# Minibinder design against a bacterial SRPBCC family protein

The target is an SRPBCC family protein from bacteria.

Target sequence: MATIIRQTTIDVTPAEAWAALEDFGAVHRRLAAGFVATCTLDAPEVRAITFVNGAAARERLVGVDHDARRLAYSVIESGLGFSHHNAAAQVVEQGERTVFVWTTDLLPDDLADAVAGLMDAGLAAIKATLEHQQPAQ

Starting binder sequence: MSEEEIEEAIFRVRAQLRDARRVRRSFARKLAKGGGLSEKRLRQYRNQYRIWVDDVERLERELEALQ

Co-folded model of the target and the binder:
């Protein structure tokens, strides 16, 4: 059983970060430009994405909690071959800082190092997207 | 591109390269342990390894162009 938690500070308001995160079908434009290349909605709760390196995935929305600014999803198709996957992204306030927290639970355990690397790359792209496309005002 | 923008780009590409190399290494290790992997799992890991090899090479070229 592997659980991975990664986070980064983002120099925008929590509301701005949440607005981008909760827009499920716009992940490639609003949240993680330069990491996610394309996104189409196969259904309101299922996004088909490609990454800039050519990898592909389909992700199912599991839950949205607007009060907690938390979005949970599961990778239901990918080239990685998960037997179990659930993830959540959450925008939290820590003092005056906005922090984007990303948690993934997965099987098999031997994918943990690869997924951690993907999440680190994704967080860097999320930070860049939010700070450069929608600077705090 | 200003000198500051170039330095920021170098910093970002180095971080991206570190992350991509980590992922490439992870799949390389899985393939080296290859015994006992199903045909489907082996194909998945080979495909992933290829993707990350290509991404590392792309990032290496991008970094060289900035320096």
């Amino acid at each position: 059983m592997a659980t991975i938690i990664r986070q980064t500070t983002i120099d925008v308001t929590p509301a701005e970060a949440w607005a981008a995160l909760e827009d499920f079908g716009a992940v490639h434009r609003r949240l993680a430009a330069g990491f996610v290349a394309t996104c189409t909605l196969d259904a309101p709760e299922v996004r088909a994405i490609t990454f800039v390196n050519g990898a592909a995935a389909r992700e199912r929305l599991v839950g949205v909690d607007h009060d907690a600014r938390r979005l949970a999803y599961s990778v239901i198709e990918s080239g990685l071959g998960f037997s179990h996957h659930n993830a959540a992204a959450q925008v939290v306030e820590q003092g005056e800082r906005t922090v984007f927290v990303w948690t993934t639970d997965l099987l098999p355990d031997d994918l943990a190092d690869a997924v951690a690397g993907l999440m680190d790359a994704g967080l860097a792209a999320i930070k860049a997207t939010l700070e450069h496309q929608q600077p705090a005002q | 591109m200003s000198e500051e923008e170039i330095e920021e780009a170098i910093f970002r590409v180095r971080a991206q390269l570190r992350d991509a190399r980590r992922v490439r290494r992870s799949f390389a290790r899985k393939l080296a342990k290859g015994g006992g992997l199903s045909e489907k799992r082996l194909r998945q890991y080979r495909n992933q390894y290829r993707i990350w090899v290509d991404d590392v090479e792309r990032l290496e070229r991008e970094l060289e162009a900035l320096q």

All structures and changes in binding described here come from computation, and none has been measured.

Step 1. Lys30Leu, in the binder's first helix, is computed to be strongly favorable relative to the starting design. Lys30 lies against the target's Asp110 and Leu111 and hydrogen-bonds to the backbone of Asp110, whereas leucine only rests against Asp110. The lost contacts do not explain the gain. One possibility is that a compact, nonpolar side chain fits beside this target helix at less cost than a long, flexible, charged one. The mutant becomes the current lead.

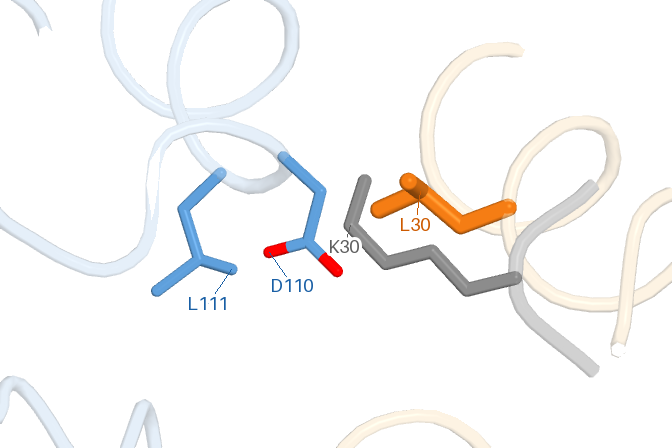
Lys30Leu beside the target's Asp110 and Leu111, with the old side chain in gray, the new one in orange and target residues in blue. Here and below, any dashes link polar atoms that lie close in one sampled model; the text goes by what most predictions agree on, which may be fewer bonds.

Step 2. Ser26Val and Leu30Tyr together give a much poorer predicted binder. In the current lead, Ser26 sits against the target's Asp113 and Ala114, and Leu30 meets Asp110 one helical turn away. The double mutant cannot be placed on the target with confidence, so its contacts are unknown. Both replacements add bulk where two helices meet, which may crowd them, but this step cannot apportion the blame. Neither is kept.

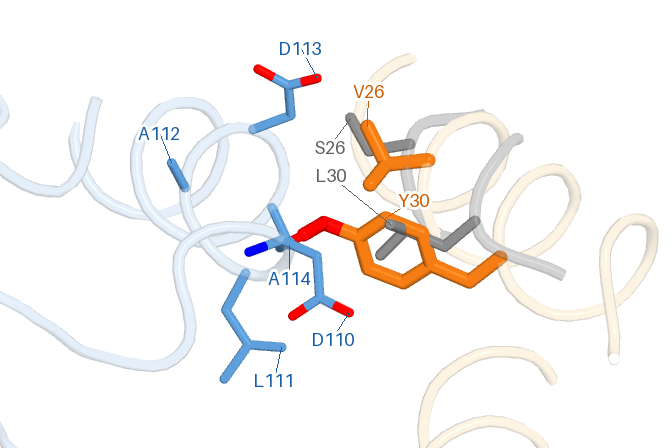
Leu30Tyr and Ser26Val next to the target stretch from Asp110 to Ala114.

Step 3. Asp55His, in the binder's second helix, outperforms the current lead in silico. The aspartate touches the target's Asn53, while histidine reaches both Asn53 and Val52, and the binder's Arg58 gains a hydrogen bond to the Val52 backbone. A largely neutral ring probably covers this loop better than a small carboxylate, which is costly to shield from water. His55 is carried forward.

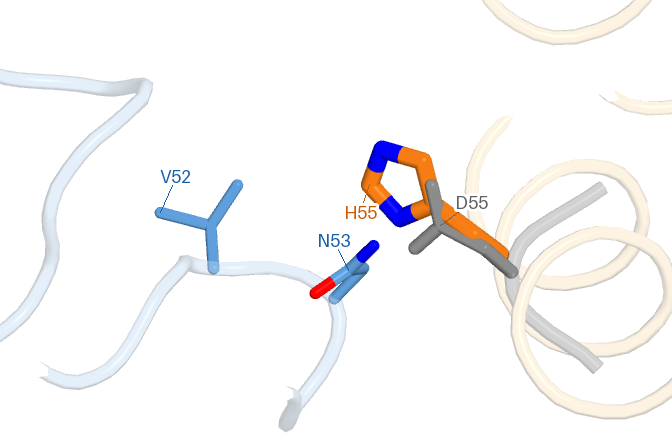
Asp55His at the target's Val52 and Asn53.

Step 4. Arg22Asn, in the first helix, is predicted to be harmless, though it brings no gain. Arg22 forms a salt bridge with the target's Asp120, and the shorter, neutral asparagine makes no lasting contact. The hydrogen bond from the binder's Ser26 to the target's Asp113 also disappears. These polar interactions seem to be worth little overall, perhaps because water competes well for them. The current lead keeps Arg22.

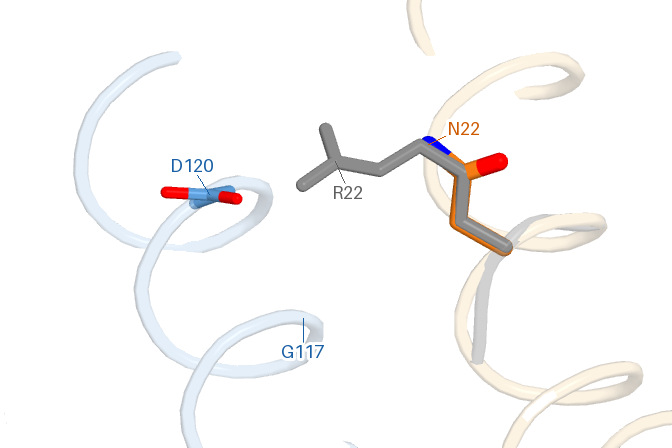
Arg22Asn near the target's Gly117 and Asp120.

Step 5. With Leu30Phe and Arg41Glu, the design is predicted to bind far more weakly. Leu30 normally rests on the target's Asp110. Arg41, in the second helix, donates hydrogen bonds to the backbone of the target's Leu80 and Gly81 and leans on Pro108. No reliable complex emerges for the mutant. Glutamate cannot donate to backbone carbonyls, and phenylalanine brings a rigid ring to position 30, so either could be responsible. Both are dropped.

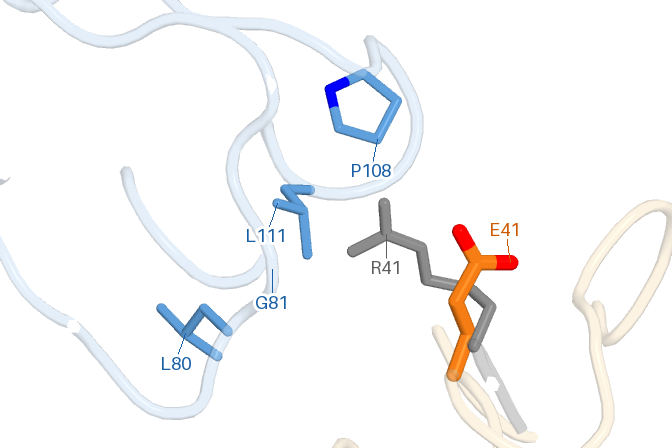
Arg41Glu among the target's Leu80, Gly81, Pro108 and Leu111.

Step 6. Arg41Met on its own is computed to be highly unfavorable. Methionine retains none of the arginine's steady contacts with the target's Leu80, Gly81 and Pro108. The losses spread along the binder, as Tyr45 lets go of the target's Asp110 and Arg58 of the Val52 backbone. New contacts from the binder's Asp19 to Asp120 and from its Lys33 to Asp110 do not compensate. A long side chain alone is evidently insufficient, and the guanidinium group probably anchors the second helix to the target loop. Arg41 stays.

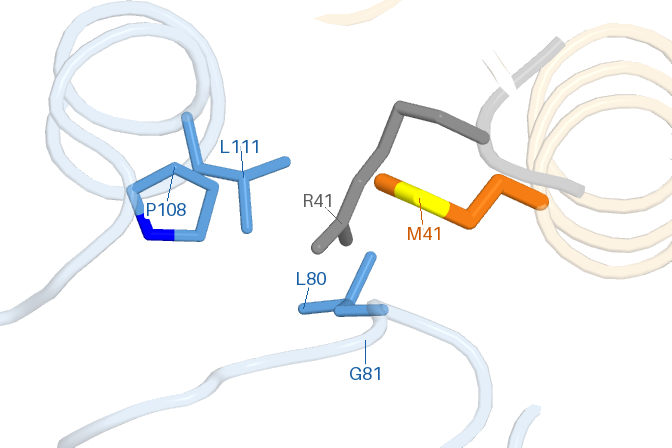
Arg41Met with the target's Leu80, Gly81, Pro108 and Leu111.

Step 7. Gln44Arg and Gln48Ala, both in the second helix, make a better predicted binder. Gln44 only grazes the target loop from Gly79 to Gly81, whereas arginine hydrogen-bonds to the backbone of Ser78 and Gly79 and lies against Gly81. Shortening Gln48 to alanine gives up most of its contact with the target's Leu80, and the binder's Arg58 loses its bond to Val52. Arginine suits a loop with accessible carbonyls, while alanine favors a helix and frees space. Either could account for the gain, and both join the current lead.

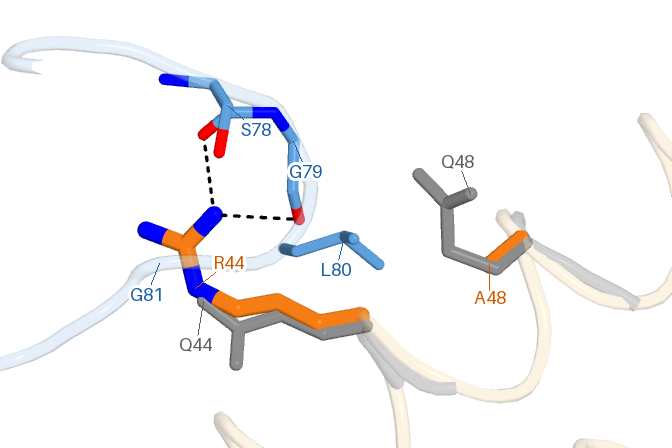
Gln44Arg and Gln48Ala along the target loop from Ser78 to Gly81.

Step 8. Leu30Tyr, now without a partner mutation, underperforms by a wide margin in silico. Tyrosine keeps leucine's contact with the target's Asp110 and adds a hydrogen bond to its backbone, while the binder's His55 loses touch with the target's Val52. The ring may nudge the whole binder out of position. As with the original lysine, a bond to this backbone does not make a residue preferable to leucine. Tyrosine may also be enough to explain step 2. Leu30 is retained.

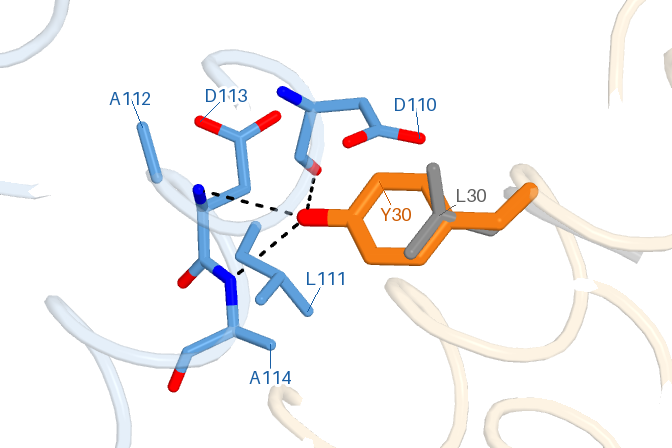
Leu30Tyr against the target helix from Asp110 to Ala114.

Step 9. Phe11Ala, early in the first helix, leaves predicted binding essentially unchanged. Neither phenylalanine nor alanine makes a steady contact with the target, which is probably why so large a side chain can be spared. The mutation is not adopted.

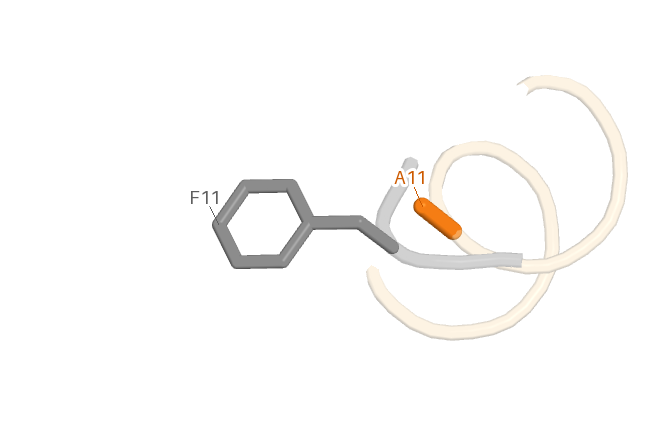
Phe11Ala, with no target residue close enough to be drawn.

Step 10. The pair Phe27Met and Tyr45Asn is predicted to be very harmful. In the current lead, Phe27 of the first helix nestles among the target's Leu80, Leu111 and Ala114. Tyr45 of the second helix lies against Leu111 and Asp110 and hydrogen-bonds to the latter. The mutant's placement is too uncertain to read contacts from. Flexible methionine and short asparagine probably cover this largely nonpolar patch less well than the rings do, though their separate effects are unknown. Both rings stay.

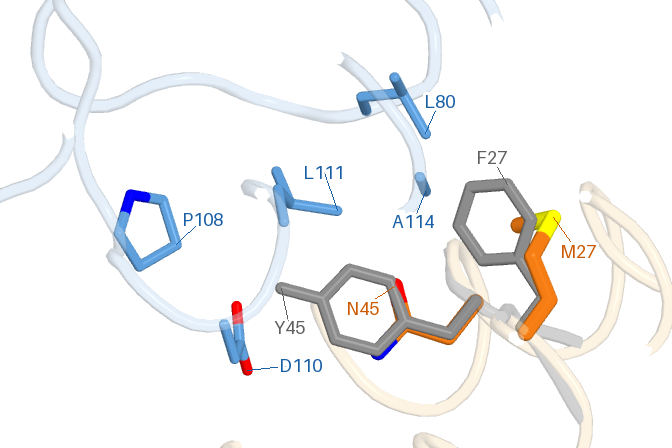
Tyr45Asn and Phe27Met, laid onto the earlier design's pose, near the target's Leu80, Asp110, Leu111 and Ala114.

Step 11. Combining Asp19Val with Ser26Met in the first helix is computed to be strongly unfavorable. Asp19 touches the target's Ala121 and Ser26 touches Asp113 and Ala114, but the mutant yields no trustworthy arrangement. This is the second large setback involving a bigger residue at position 26, which suggests little room there. That remains tentative, since another mutation is present each time. The current lead stands.

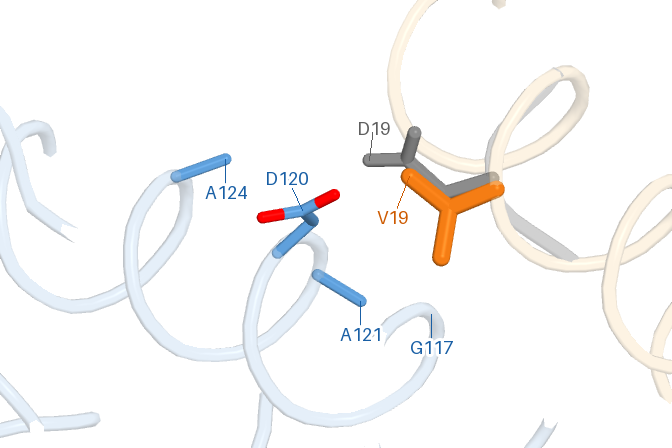
Asp19Val, laid onto the earlier design's pose, facing the target's Gly117, Asp120, Ala121 and Ala124.

Step 12. Arg44Lys performs about as well as the current lead in silico. Lysine keeps the contact with the target's Gly81 but loses the hydrogen bonds to the Ser78 and Gly79 backbone. Elsewhere, the binder's Arg22 settles against the target's Gly117. The lost bonds appear dispensable, which cautions against crediting them with the gain in step 7. Arg44 remains.

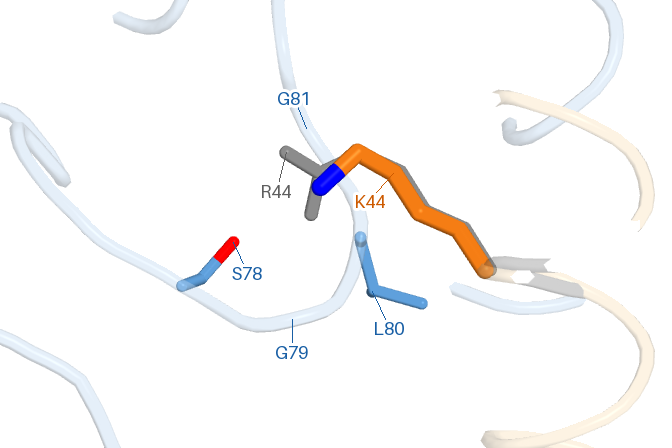
Arg44Lys beside the target's Ser78, Gly79, Leu80 and Gly81.

Step 13. Leu30His produces a far poorer predicted binder. Leucine's contact with the target's Asp110 gives way to a complex that cannot be modelled with confidence. Every design with a ring at position 30 has fared badly, and histidine and tyrosine each do so alone. The site seems to prefer leucine's branched aliphatic shape, so Leu30 is kept.

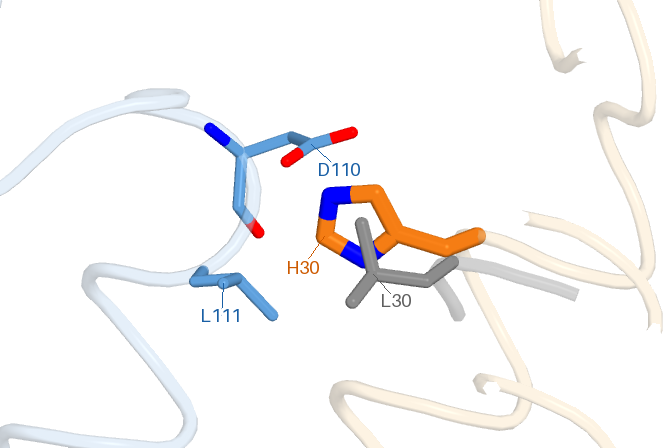
Leu30His next to the target's Asp110 and Leu111.

Step 14. A design carrying Arg12Phe, Trp52Glu and Asp54Asn is predicted to bind more tightly. In the first helix, Arg12 has no steady partner, whereas phenylalanine lies on the target's Gly34, Ala125 and Ala128, small residues that leave room for a flat ring. In the second, position 52 trades tryptophan's contact with the target's Leu118 for a glutamate hydrogen bond to Asn53. Position 54 stays off the target before and after. The binder's Gln16 now touches the target's Ala121 and bonds to its backbone, although the binder's Asp19 comes close to the like-charged Asp120. The new nonpolar patch is a plausible contributor, but no mutation is tested alone. All three enter the current lead.

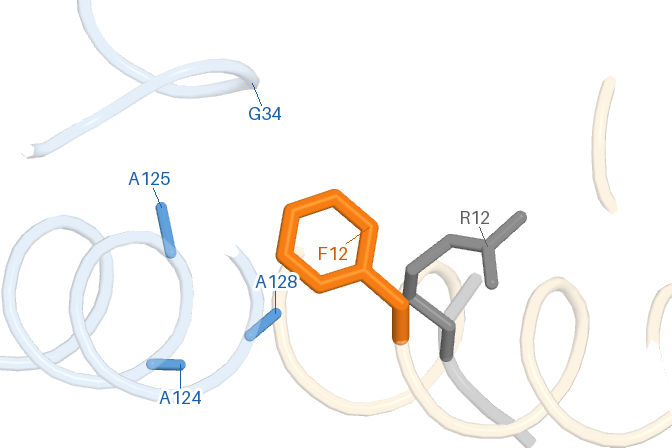
Arg12Phe by the target's Gly34, Ala124, Ala125 and Ala128.

Step 15. Phe27Glu with Tyr45Arg underperforms severely in silico. The mutations remove the rings that cover the target's Leu80, Leu111 and Ala114, along with the tyrosine hydroxyl that bonds to Asp110, and no dependable complex is found. Arginine could in principle pair with Asp110, but charged groups are costly to bury against leucines. Together with step 10, this suggests that at least one of the rings is needed. Neither mutation is kept.

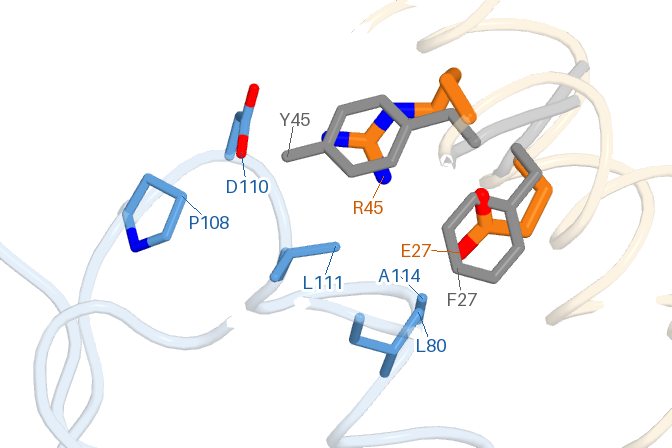
Tyr45Arg and Phe27Glu, laid onto the earlier design's pose, near the target's Leu80, Asp110, Leu111 and Ala114.

Step 16. Asp19Ile, Arg22Gln and Arg44Gln are together computed to be roughly neutral. Isoleucine removes a negative charge beside the target's Asp120 and lies on Gly117, Asp120 and Ala121, giving up a hydrogen bond to the Ala121 backbone. Gln22 loses the arginine's salt bridges to the target's Asp113 and Asp120 and its contacts with Ala116 and Gly117, but also ends an unfavorable approach to the target's Arg6. Gln44 merely brushes the loop to which Arg44 bonds. The binder's Ser26 also loses its hydrogen bonds to Asp113 and Ala114, and Phe27 its contact with Leu111. Gains and losses may cancel, or these contacts may matter little, as steps 4 and 12 suggest for the arginines. The current lead is unchanged.

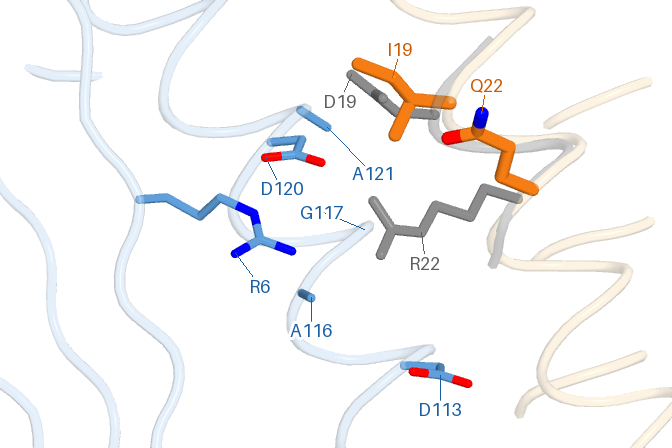
Asp19Ile and Arg22Gln near the target's Arg6, Asp113, Gly117, Asp120 and Ala121.

The best design overall is the one from step 14, which carries Arg12Phe, Lys30Leu, Gln44Arg, Gln48Ala, Trp52Glu, Asp54Asn and Asp55His. It is a far better predicted binder than the starting design, and its interface is modelled with confidence.

Final binder sequence: MSEEEIEEAIFFVRAQLRDARRVRRSFARLLAKGGGLSEKRLRRYRNAYRIEVNHVERLERELEALQ

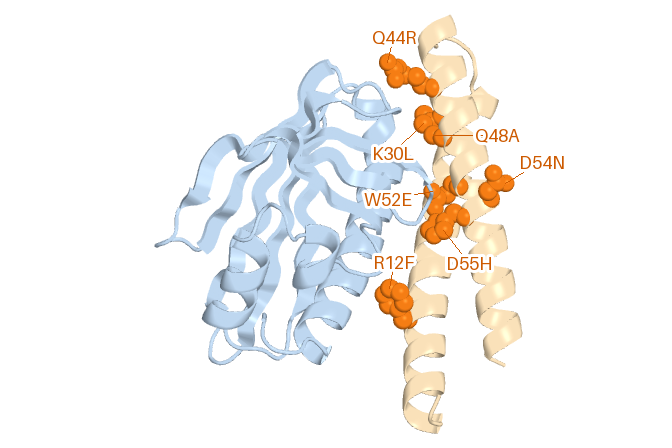
The final complex, with the target in pale blue, the binder in pale orange and the side chains that differ from the start as orange spheres.

For this target, the predictions favor a binder with leucine at position 30, against the target's Asp110, and arginine at 41, bonded to the Leu80 and Gly81 backbone. These have the clearest support from single mutations. The aromatic Phe27 and Tyr45, tested only as a pair, are favored over the target's Leu80, Leu111 and Ala114, and position 26 probably needs to stay small. Histidine is preferred to aspartate at 55, beside the target's Asn53. Phe12 on the target's Ala125 and Ala128, Arg44 with Ala48, and Glu52 with Asn54 are supported only as parts of combined changes. Binder positions 11, 22 and 44 tolerate the substitutions tried, and 19 accepts isoleucine in combination. The predictions argue against rings or lysine at 30, methionine or probably an acid at 41, and replacing both rings at 27 and 45.